Designing a helical minibinder for a fungal ABM domain

A phenylalanine on one of the target's helices lies at the centre of this site, touched by both helices of a 68-residue minibinder. The target is an ABM domain-containing protein from the Hyaloscypha hepaticicola/Rhizoscyphus ericae species complex. All the structures and outcomes here are predicted by a model, and none comes from an experiment.

Target sequence: MAQIASTCEAGTIITLNAWVDPSNCEKYLKLFEPIAAELRKHPENLFTAICVNPTDPGHIRIVHGWSKDSAWFFETFVNGNESFQSFNAETAPMWIKPRVIEHFDRYVEG

Starting binder: SKEDEIRRLKKYYFKYKAKAKAFKAEADALEKAGDDEEKYEEVYTKFIEAEFKQDMAKQLIESAEASL

Predicted starting complex, target first:
């Protein structure tokens, strides 16, 4: 049965969609690589996937799963994290429209 | 709980909303005075950082509220 509410065991899936000029796509991805490596070092990270949309050059989607909720994610990586602050500041001029962040409850098969 | 998750995120949303407002006011004052470009750039960067955190918290709140 699907869980009705998010729990620590079920976790959360967070997506980040960014749109940059196609000429900046590789630069954006290279700047994100150390961020992805940092995310993957945490035991709470279930996975981190970096996706590029083949039919919309410059559209990047980061999909990552956590055994904790989105508030924990914000507190851990967004609130006070210097690497994320630097990444956001450096990439902000590249965005051609506002980024879209989504949160999903993780569905556990069984 | 989803309600607790939203409550915790709202604390960060309002924290960074207040910081962004304060840094913007300070940056505007420095720009008007025009006598310390280095300080202006420093404060403007802090405004941009606070605004990004505010926006991210807002988007997570909206997504979590849609799950209720």
């Amino acid at each position: 049965m699907a869980q009705i509410a998010s729990t620590c065991e079920a976790g959360t899936i967070i997506t980040l969609n960014a749109w940059v000029d196609p000429s900046n796509c590789e630069k954006y991805l290279k700047l994100f690589e150390p961020i992805a490596a940092e995310l993957r070092k945490h035991p709470e990270n279930l996975f981190t996937a970096i996706c590029v949309n083949p039919t919309d050059p410059g559209h990047i989607r980061i999909v990552h799963g956590w055994s904790k909720d989105s508030a924990w994610f914000f507190e851990t990586f967004v609130n006070g994290n210097e690497s994320f602050q630097s990444f956001n500041a450096e990439t902000a001029p590249m965005w051609i429209k506002p980024r879209v962040i989504e949160h999903f409850d993780r569905y556990v098969e069984g | 709980s989803k309600e607790d998750e939203i409550r915790r995120l709202k604390k960060y949303y309002f924290k960074y909303k207040a910081k962004a407002k304060a840094f913007k006011a300070e940056a505007d004052a420095l720009e008007k005075a025009g006598d310390d470009e280095e300080k202006y750039e420093e404060v403007y960067t802090k405004f941009i950082e606070a605004e990004f955190k505010q926006d991210m918290a807002k988007q997570l709140i909206e997504s979590a509220e849609a799950s209720l």

That phenylalanine is the target's Phe74. The binder's first helix runs along target residues Asp69 to Asn79, while its second reaches from Asn88 and Trp95 to a strand carrying Ile101 and His103. Every mutation is in the binder, and each design is compared with the parent sequence, the best one so far.

1. What does K53Q/A57R do to the second helix? Binder Lys53 rests against the target's Val78 and Gln85, and Ala57 against Phe74. Result: The design scores far below the parent sequence, which is kept. The model cannot place the binder with confidence. A long, charged arginine may not fit where alanine meets the ring, though the two mutations are not separated here.

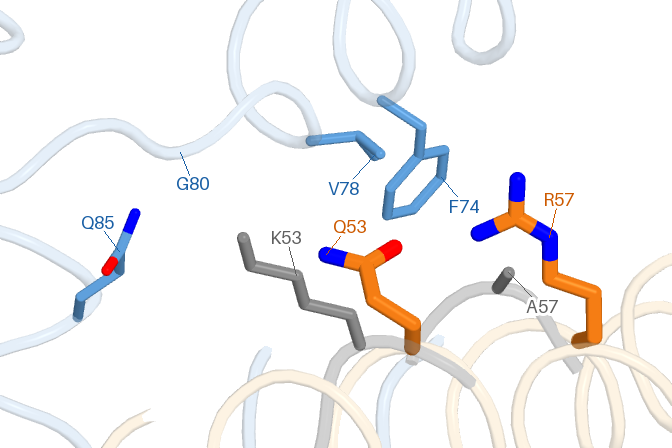
K53Q/A57R near target Phe74, Val78 and Gln85, with old side chains gray, new ones orange and target residues blue. Throughout, dashed lines are the polar contacts of just the one model drawn; the description keeps to bonds found in a majority of the models.

2. How does L9V fare in the first helix, where Leu9 touches the target's Ala71 and Phe74? Result: The modelled interaction gets weaker, and the mutation is dropped. Valine keeps Ala71 but loses Phe74, and the binder's Lys2 and Glu5 give up their hydrogen bonds. Valine is probably too short to span the gap that leucine fills.

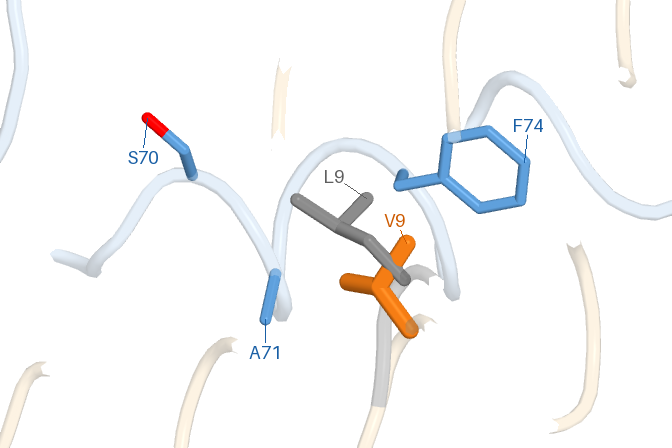
L9V beside target Ser70, Ala71 and Phe74.

3. What follows from E5F? Binder Glu5, in the first helix, lies against the target's similarly charged Asp69 and hydrogen-bonds to the side chain and backbone of Ser70. Result: The mutation is predicted to be strongly deleterious and is discarded. No reliable binding mode emerges. Phenylalanine removes the charge repulsion but cannot make those hydrogen bonds, which suggests that they matter more.

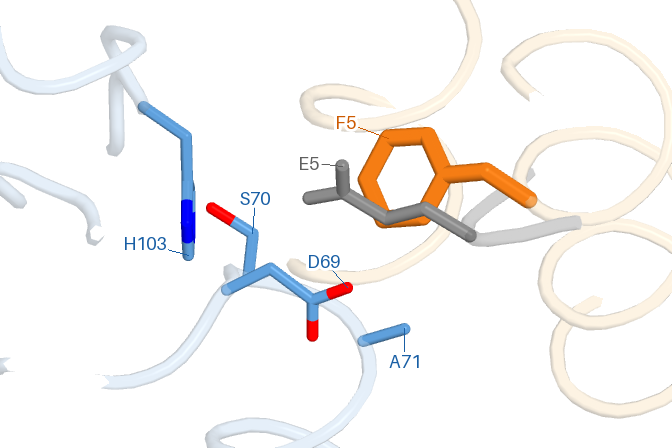
E5F among target Asp69, Ser70, Ala71 and His103.

4. What if both helices change, with L9V/K53A? Leu9 contacts the target's Ala71 and Phe74, and Lys53 its Val78 and Gln85. Result: This design is inferior by the score, so the parent sequence stays. Val9 again misses Phe74, and Ala53 only grazes Phe74 and Val78. Since L9V alone also scores below the parent, the decline need not come from the alanine.

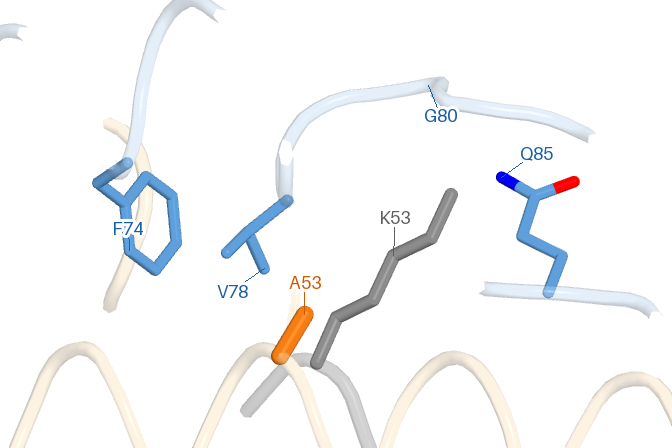
K53A near target Phe74, Val78, Gly80 and Gln85.

5. Where does Y12L/S67I lead? Tyr12, in the first helix, lies against the target's Phe74, Glu75 and Asn79 and hydrogen-bonds to Glu75. Ser67, at the end of the second, just brushes Asp105. Result: The pair is expected to reduce affinity and is not kept. Leu12 touches only Phe74, while Ile67 remains marginal. Losing tyrosine's reach and hydroxyl is the likelier cause, though neither mutation is tried alone.

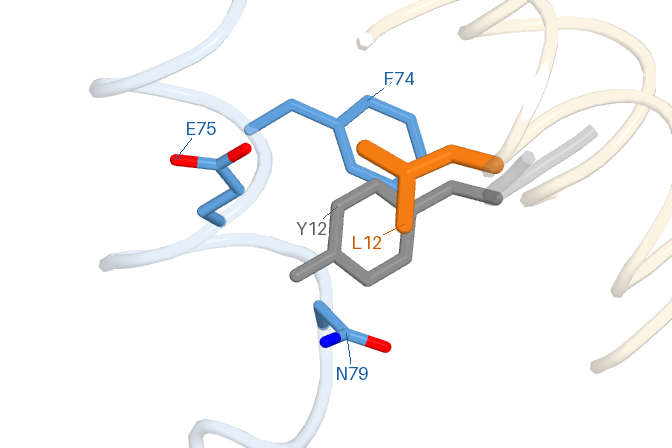
Y12L facing target Phe74, Glu75 and Asn79.

6. What happens with a new tyrosine on each helix, R8Y/M56Y? Arg8 forms a salt bridge with the target's Asp69 and touches Ala71, while Met56 sits among Phe74, Val78 and Ile101. Result: The design scores below the parent sequence and is set aside. Tyr56 keeps methionine's partners and adds Leu16 and Phe73, but Tyr8 loses the salt bridge and hardly reaches Ala71. That loss may outweigh the extra packing, or the ring at 56 may itself fit poorly.

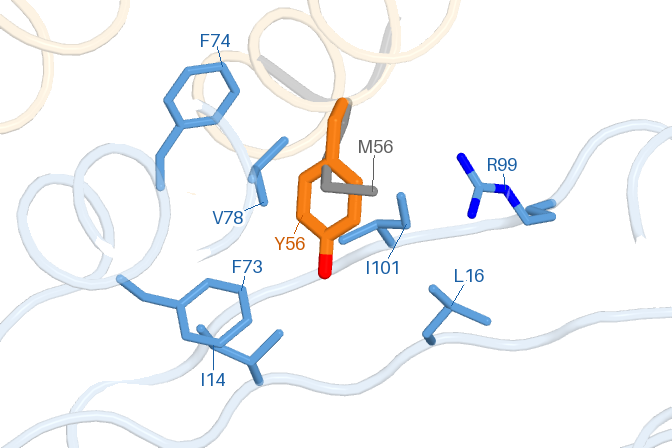
M56Y surrounded by target Leu16, Phe73, Phe74, Val78 and Ile101.

7. How does the model respond to Y16V/S63K? Binder Tyr16, in the first helix, touches the target's Phe74 and hydrogen-bonds to Asn79. Ser63, in the second, lies against His103 and bonds to its backbone. Result: The pair is predicted to be highly deleterious, and the parent sequence stands. The binder's placement becomes uncertain. Valine lacks tyrosine's length and hydroxyl, and lysine may crowd the strand, so either could be responsible.

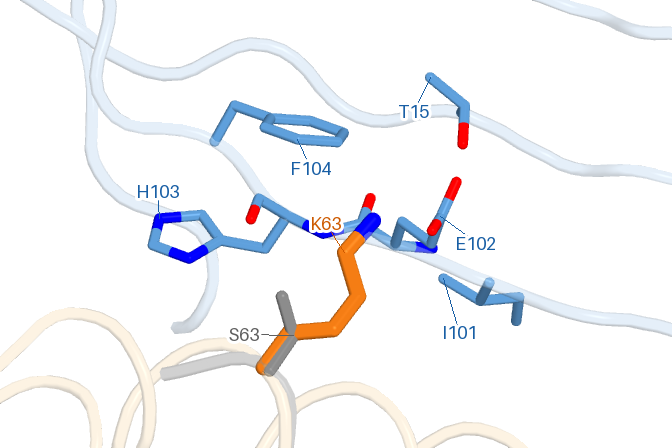
S63K, overlaid on the parent's pose, beside target Ile101, Glu102, His103 and Phe104.

8. And Y16R/E49L? Tyr16 meets the target's Phe74 and Asn79, whereas Glu49, in the second helix, makes only faint contact with Gln85. Result: The modelled interaction gets much weaker, and neither mutation is retained. Arg16 still hydrogen-bonds to Asn79 but leaves Phe74, while Leu49 picks up Asn88 and Ala89. Together with design 7, this suggests a role for the ring at 16, although both designs carry a second mutation.

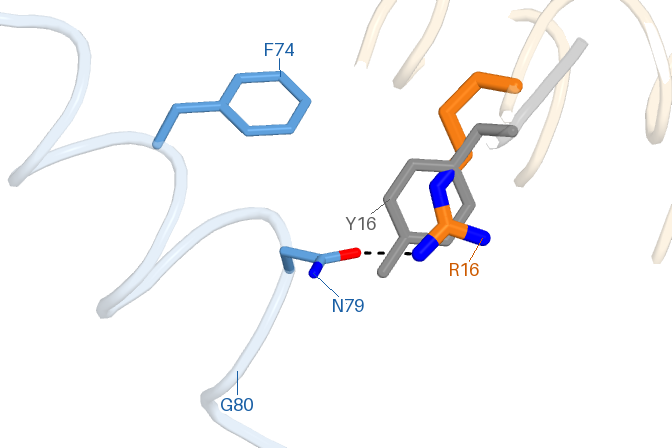
Y16R near target Phe74, Asn79 and Gly80.

9. What does a charge reversal, K15D, do in the first helix, where Lys15 hydrogen-bonds to the target's Asn79? Result: The mutation is predicted to be neutral, and the parent sequence is unchanged. Asp15 makes no lasting contact with the target. The lysine's bond therefore seems to contribute little, perhaps because water competes for it.

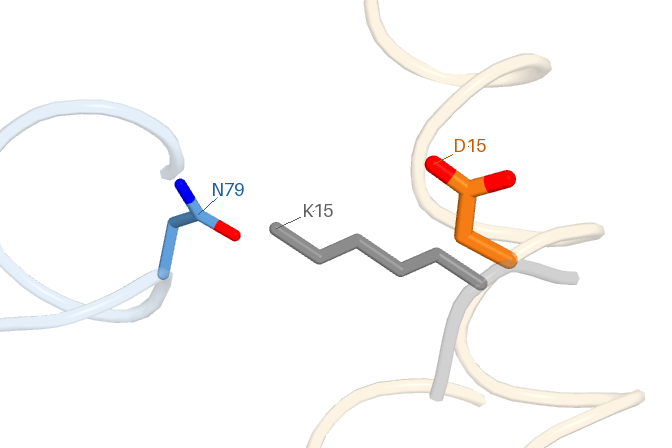
K15D next to target Asn79.

10. What about L9Y, which puts an aromatic ring where leucine meets the target's Ala71 and Phe74? Result: It is expected to reduce affinity sharply and is rejected. Tyr9 touches only Ala71, the binder shifts, and its Lys2 loses the target's His103 and Asp105. New contacts form farther along the site, but the ring appears too bulky to preserve the original fit.

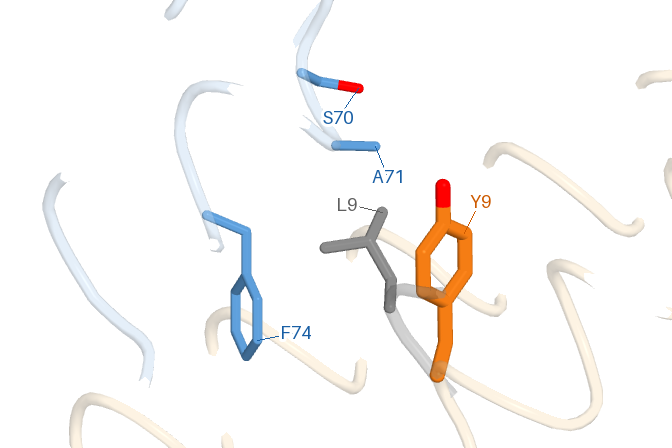
L9Y beside target Ser70, Ala71 and Phe74.

11. How does L9D compare, with a short acid replacing the leucine that lies on the target's Ala71 and Phe74? Result: The design is far inferior by the score and goes no further. The model finds no convincing arrangement for the complex. Burying a carboxylate against nonpolar groups probably costs it water without offering a partner in return.

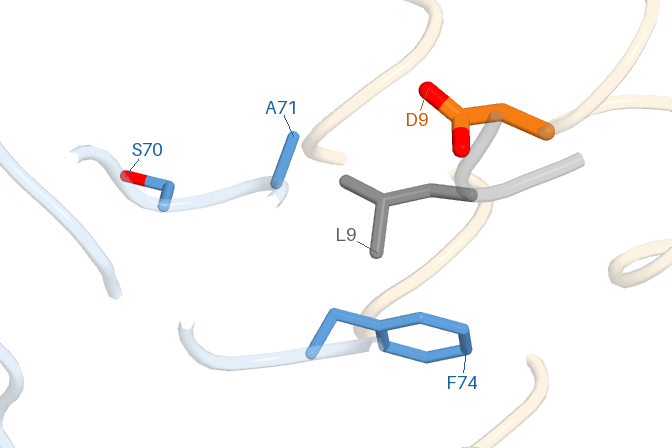
L9D near target Ser70, Ala71 and Phe74.

12. What comes of L9I/Y12R, one turn apart in the first helix? Leu9 touches the target's Ala71 and Phe74, and Tyr12 its Phe74, Glu75 and Asn79. Result: The design scores far below the parent sequence, which remains in place. The binder moves, Ile9 keeps only Phe74, and Arg12 keeps Phe74 and Asn79 but loses Glu75 despite their opposite charges. Isoleucine's different branching, the lost tyrosine bond or both may be at fault.

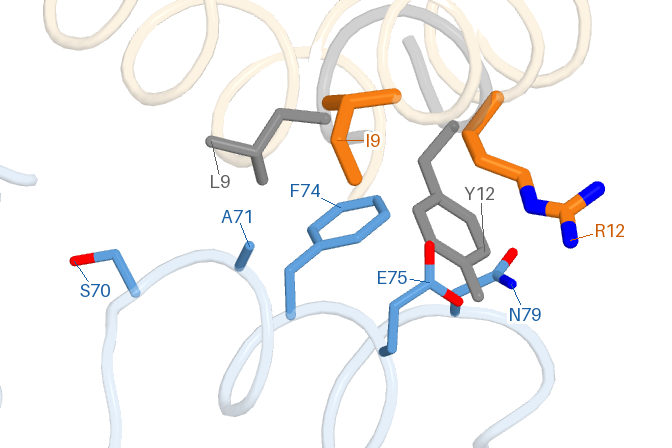
L9I/Y12R facing target Ser70, Ala71, Phe74, Glu75 and Asn79.

13. What is the effect of A57F, in the second helix, where alanine lies directly against the target's Phe74? Result: The mutation is predicted to be severely deleterious and is abandoned. No dependable pose is found. Aromatic rings often pack well together, but this result and the one with arginine in design 1 suggest there is room only for a small side chain.

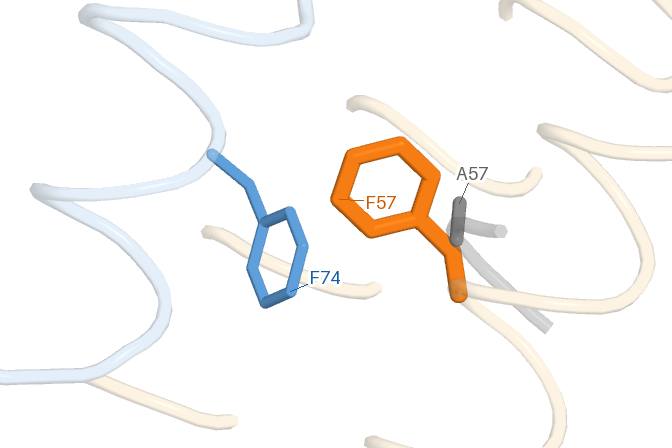
A57F beside target Phe74.

14. What does K2E/L9F do to the first helix? Lys2 hydrogen-bonds to the target's His103 and pairs with Asp105, while Leu9 contacts Ala71 and Phe74. Result: The modelled interaction gets far weaker, so the parent sequence is retained. Glu2 has no steady partner. Phe9 keeps both of leucine's, yet the binder shifts and its Glu5 loses the bonds to the target's Ser70. The ring may displace the helix, as tyrosine seems to, and repulsion between Glu2 and Asp105 may contribute.

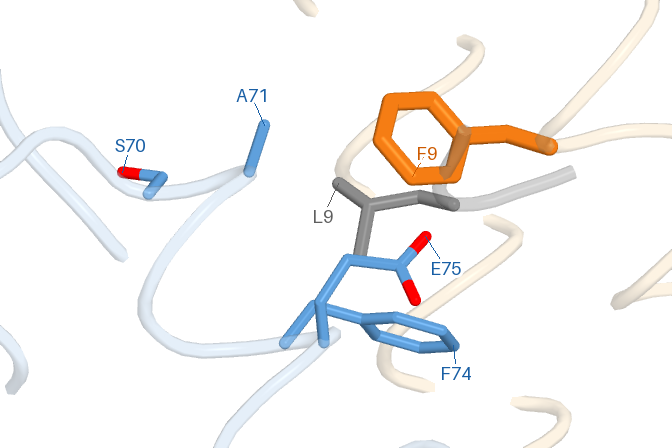
L9F among target Ser70, Ala71, Phe74 and Glu75.

15. How does K2M/F52L fare? Lys2, at the start of the first helix, bonds to the target's His103 and Asp105, and Phe52, in the second, rests on Asn88 and Trp95. Result: The pair is expected to enhance affinity greatly, and this design becomes the parent sequence. Met2 scarcely touches lysine's former partners. Leu52 keeps Asn88 and Trp95 and adds Ala92, and the binder's Lys53 gains a hydrogen bond to the target's Gln85. Leucine may seat the helix better, but the contacts do not explain so large a gain, and neither mutation can be credited alone.

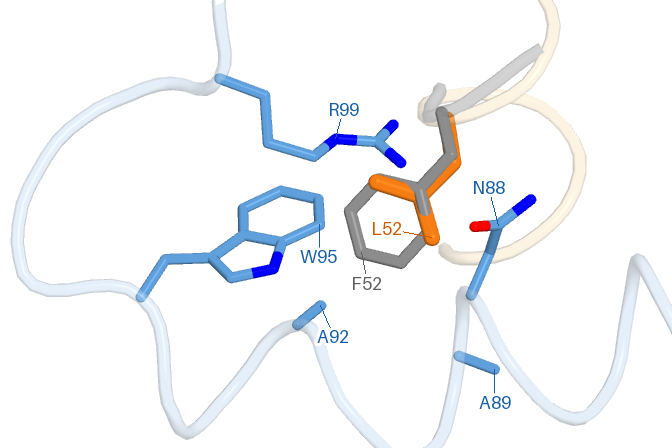
F52L near target Asn88, Ala89, Ala92 and Trp95.

16. What does K53A do in this background, where Lys53 lies against the target's Val78 and Gln85 and hydrogen-bonds to the latter? Result: The mutation is predicted to be beneficial and is carried forward. Ala53 only skims Phe74 and Val78, and Leu52 loses Ala92. However, the binder's Tyr16 now packs against the target's Asn79 and hydrogen-bonds to Gln85 and the Gly80 backbone. Removing the lysine plausibly makes room for that tyrosine. In design 4 the same mutation came with L9V, which may have masked any benefit.

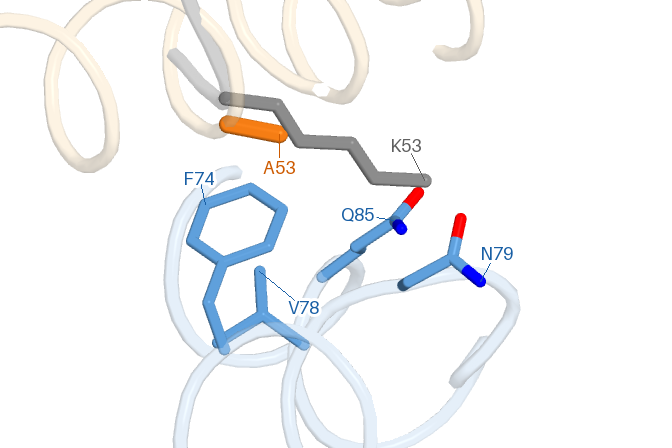
K53A near target Phe74, Val78, Asn79 and Gln85.

The best design overall is K2M/F52L/K53A, which scores far above the starting binder and has a confidently predicted interface.

Final binder: SMEDEIRRLKKYYFKYKAKAKAFKAEADALEKAGDDEEKYEEVYTKFIEAELAQDMAKQLIESAEASL

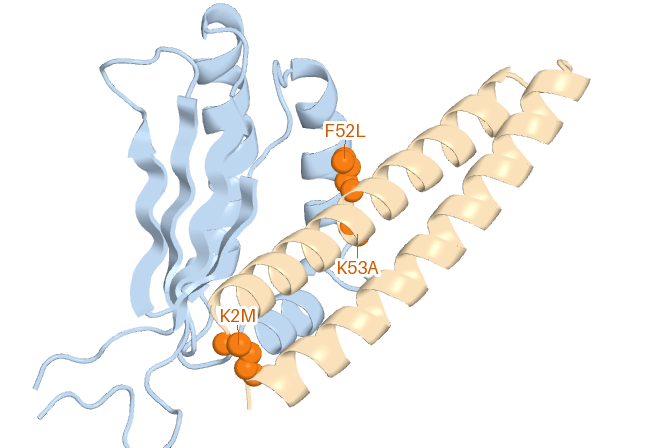
The final complex, with the target pale blue, the binder pale orange and the mutated side chains as orange spheres.

What, then, does this target want? The predictions favor a closely fitted nonpolar surface around its Phe74, formed by the binder's Leu9, Tyr12, Tyr16, Met56 and Ala57. Position 9 does best with leucine, since shorter, bulkier and charged replacements all score below it, and position 57 seems to need a small side chain. The tyrosines supply both rings for packing and hydroxyls for the polar rim, though their replacements are tested only in pairs. Alanine is favored over lysine at 53, at least alongside Met2 and Leu52.

At the edges, the predictions favor Glu5 for bonding to the target's Ser70, and probably Arg8 for pairing with Asp69. In the final model, the binder's Leu52 rests on the target's Asn88 and Trp95, while its Gln59, Leu60 and Ser63 hydrogen-bond to the target backbone from Arg99 to His103. The bonds made by the binder's Lys2 and Lys15 appear dispensable. The changes to avoid are added bulk at 9 or 57, a buried charge beside Phe74, and loss of the hydrogen bonds at position 5.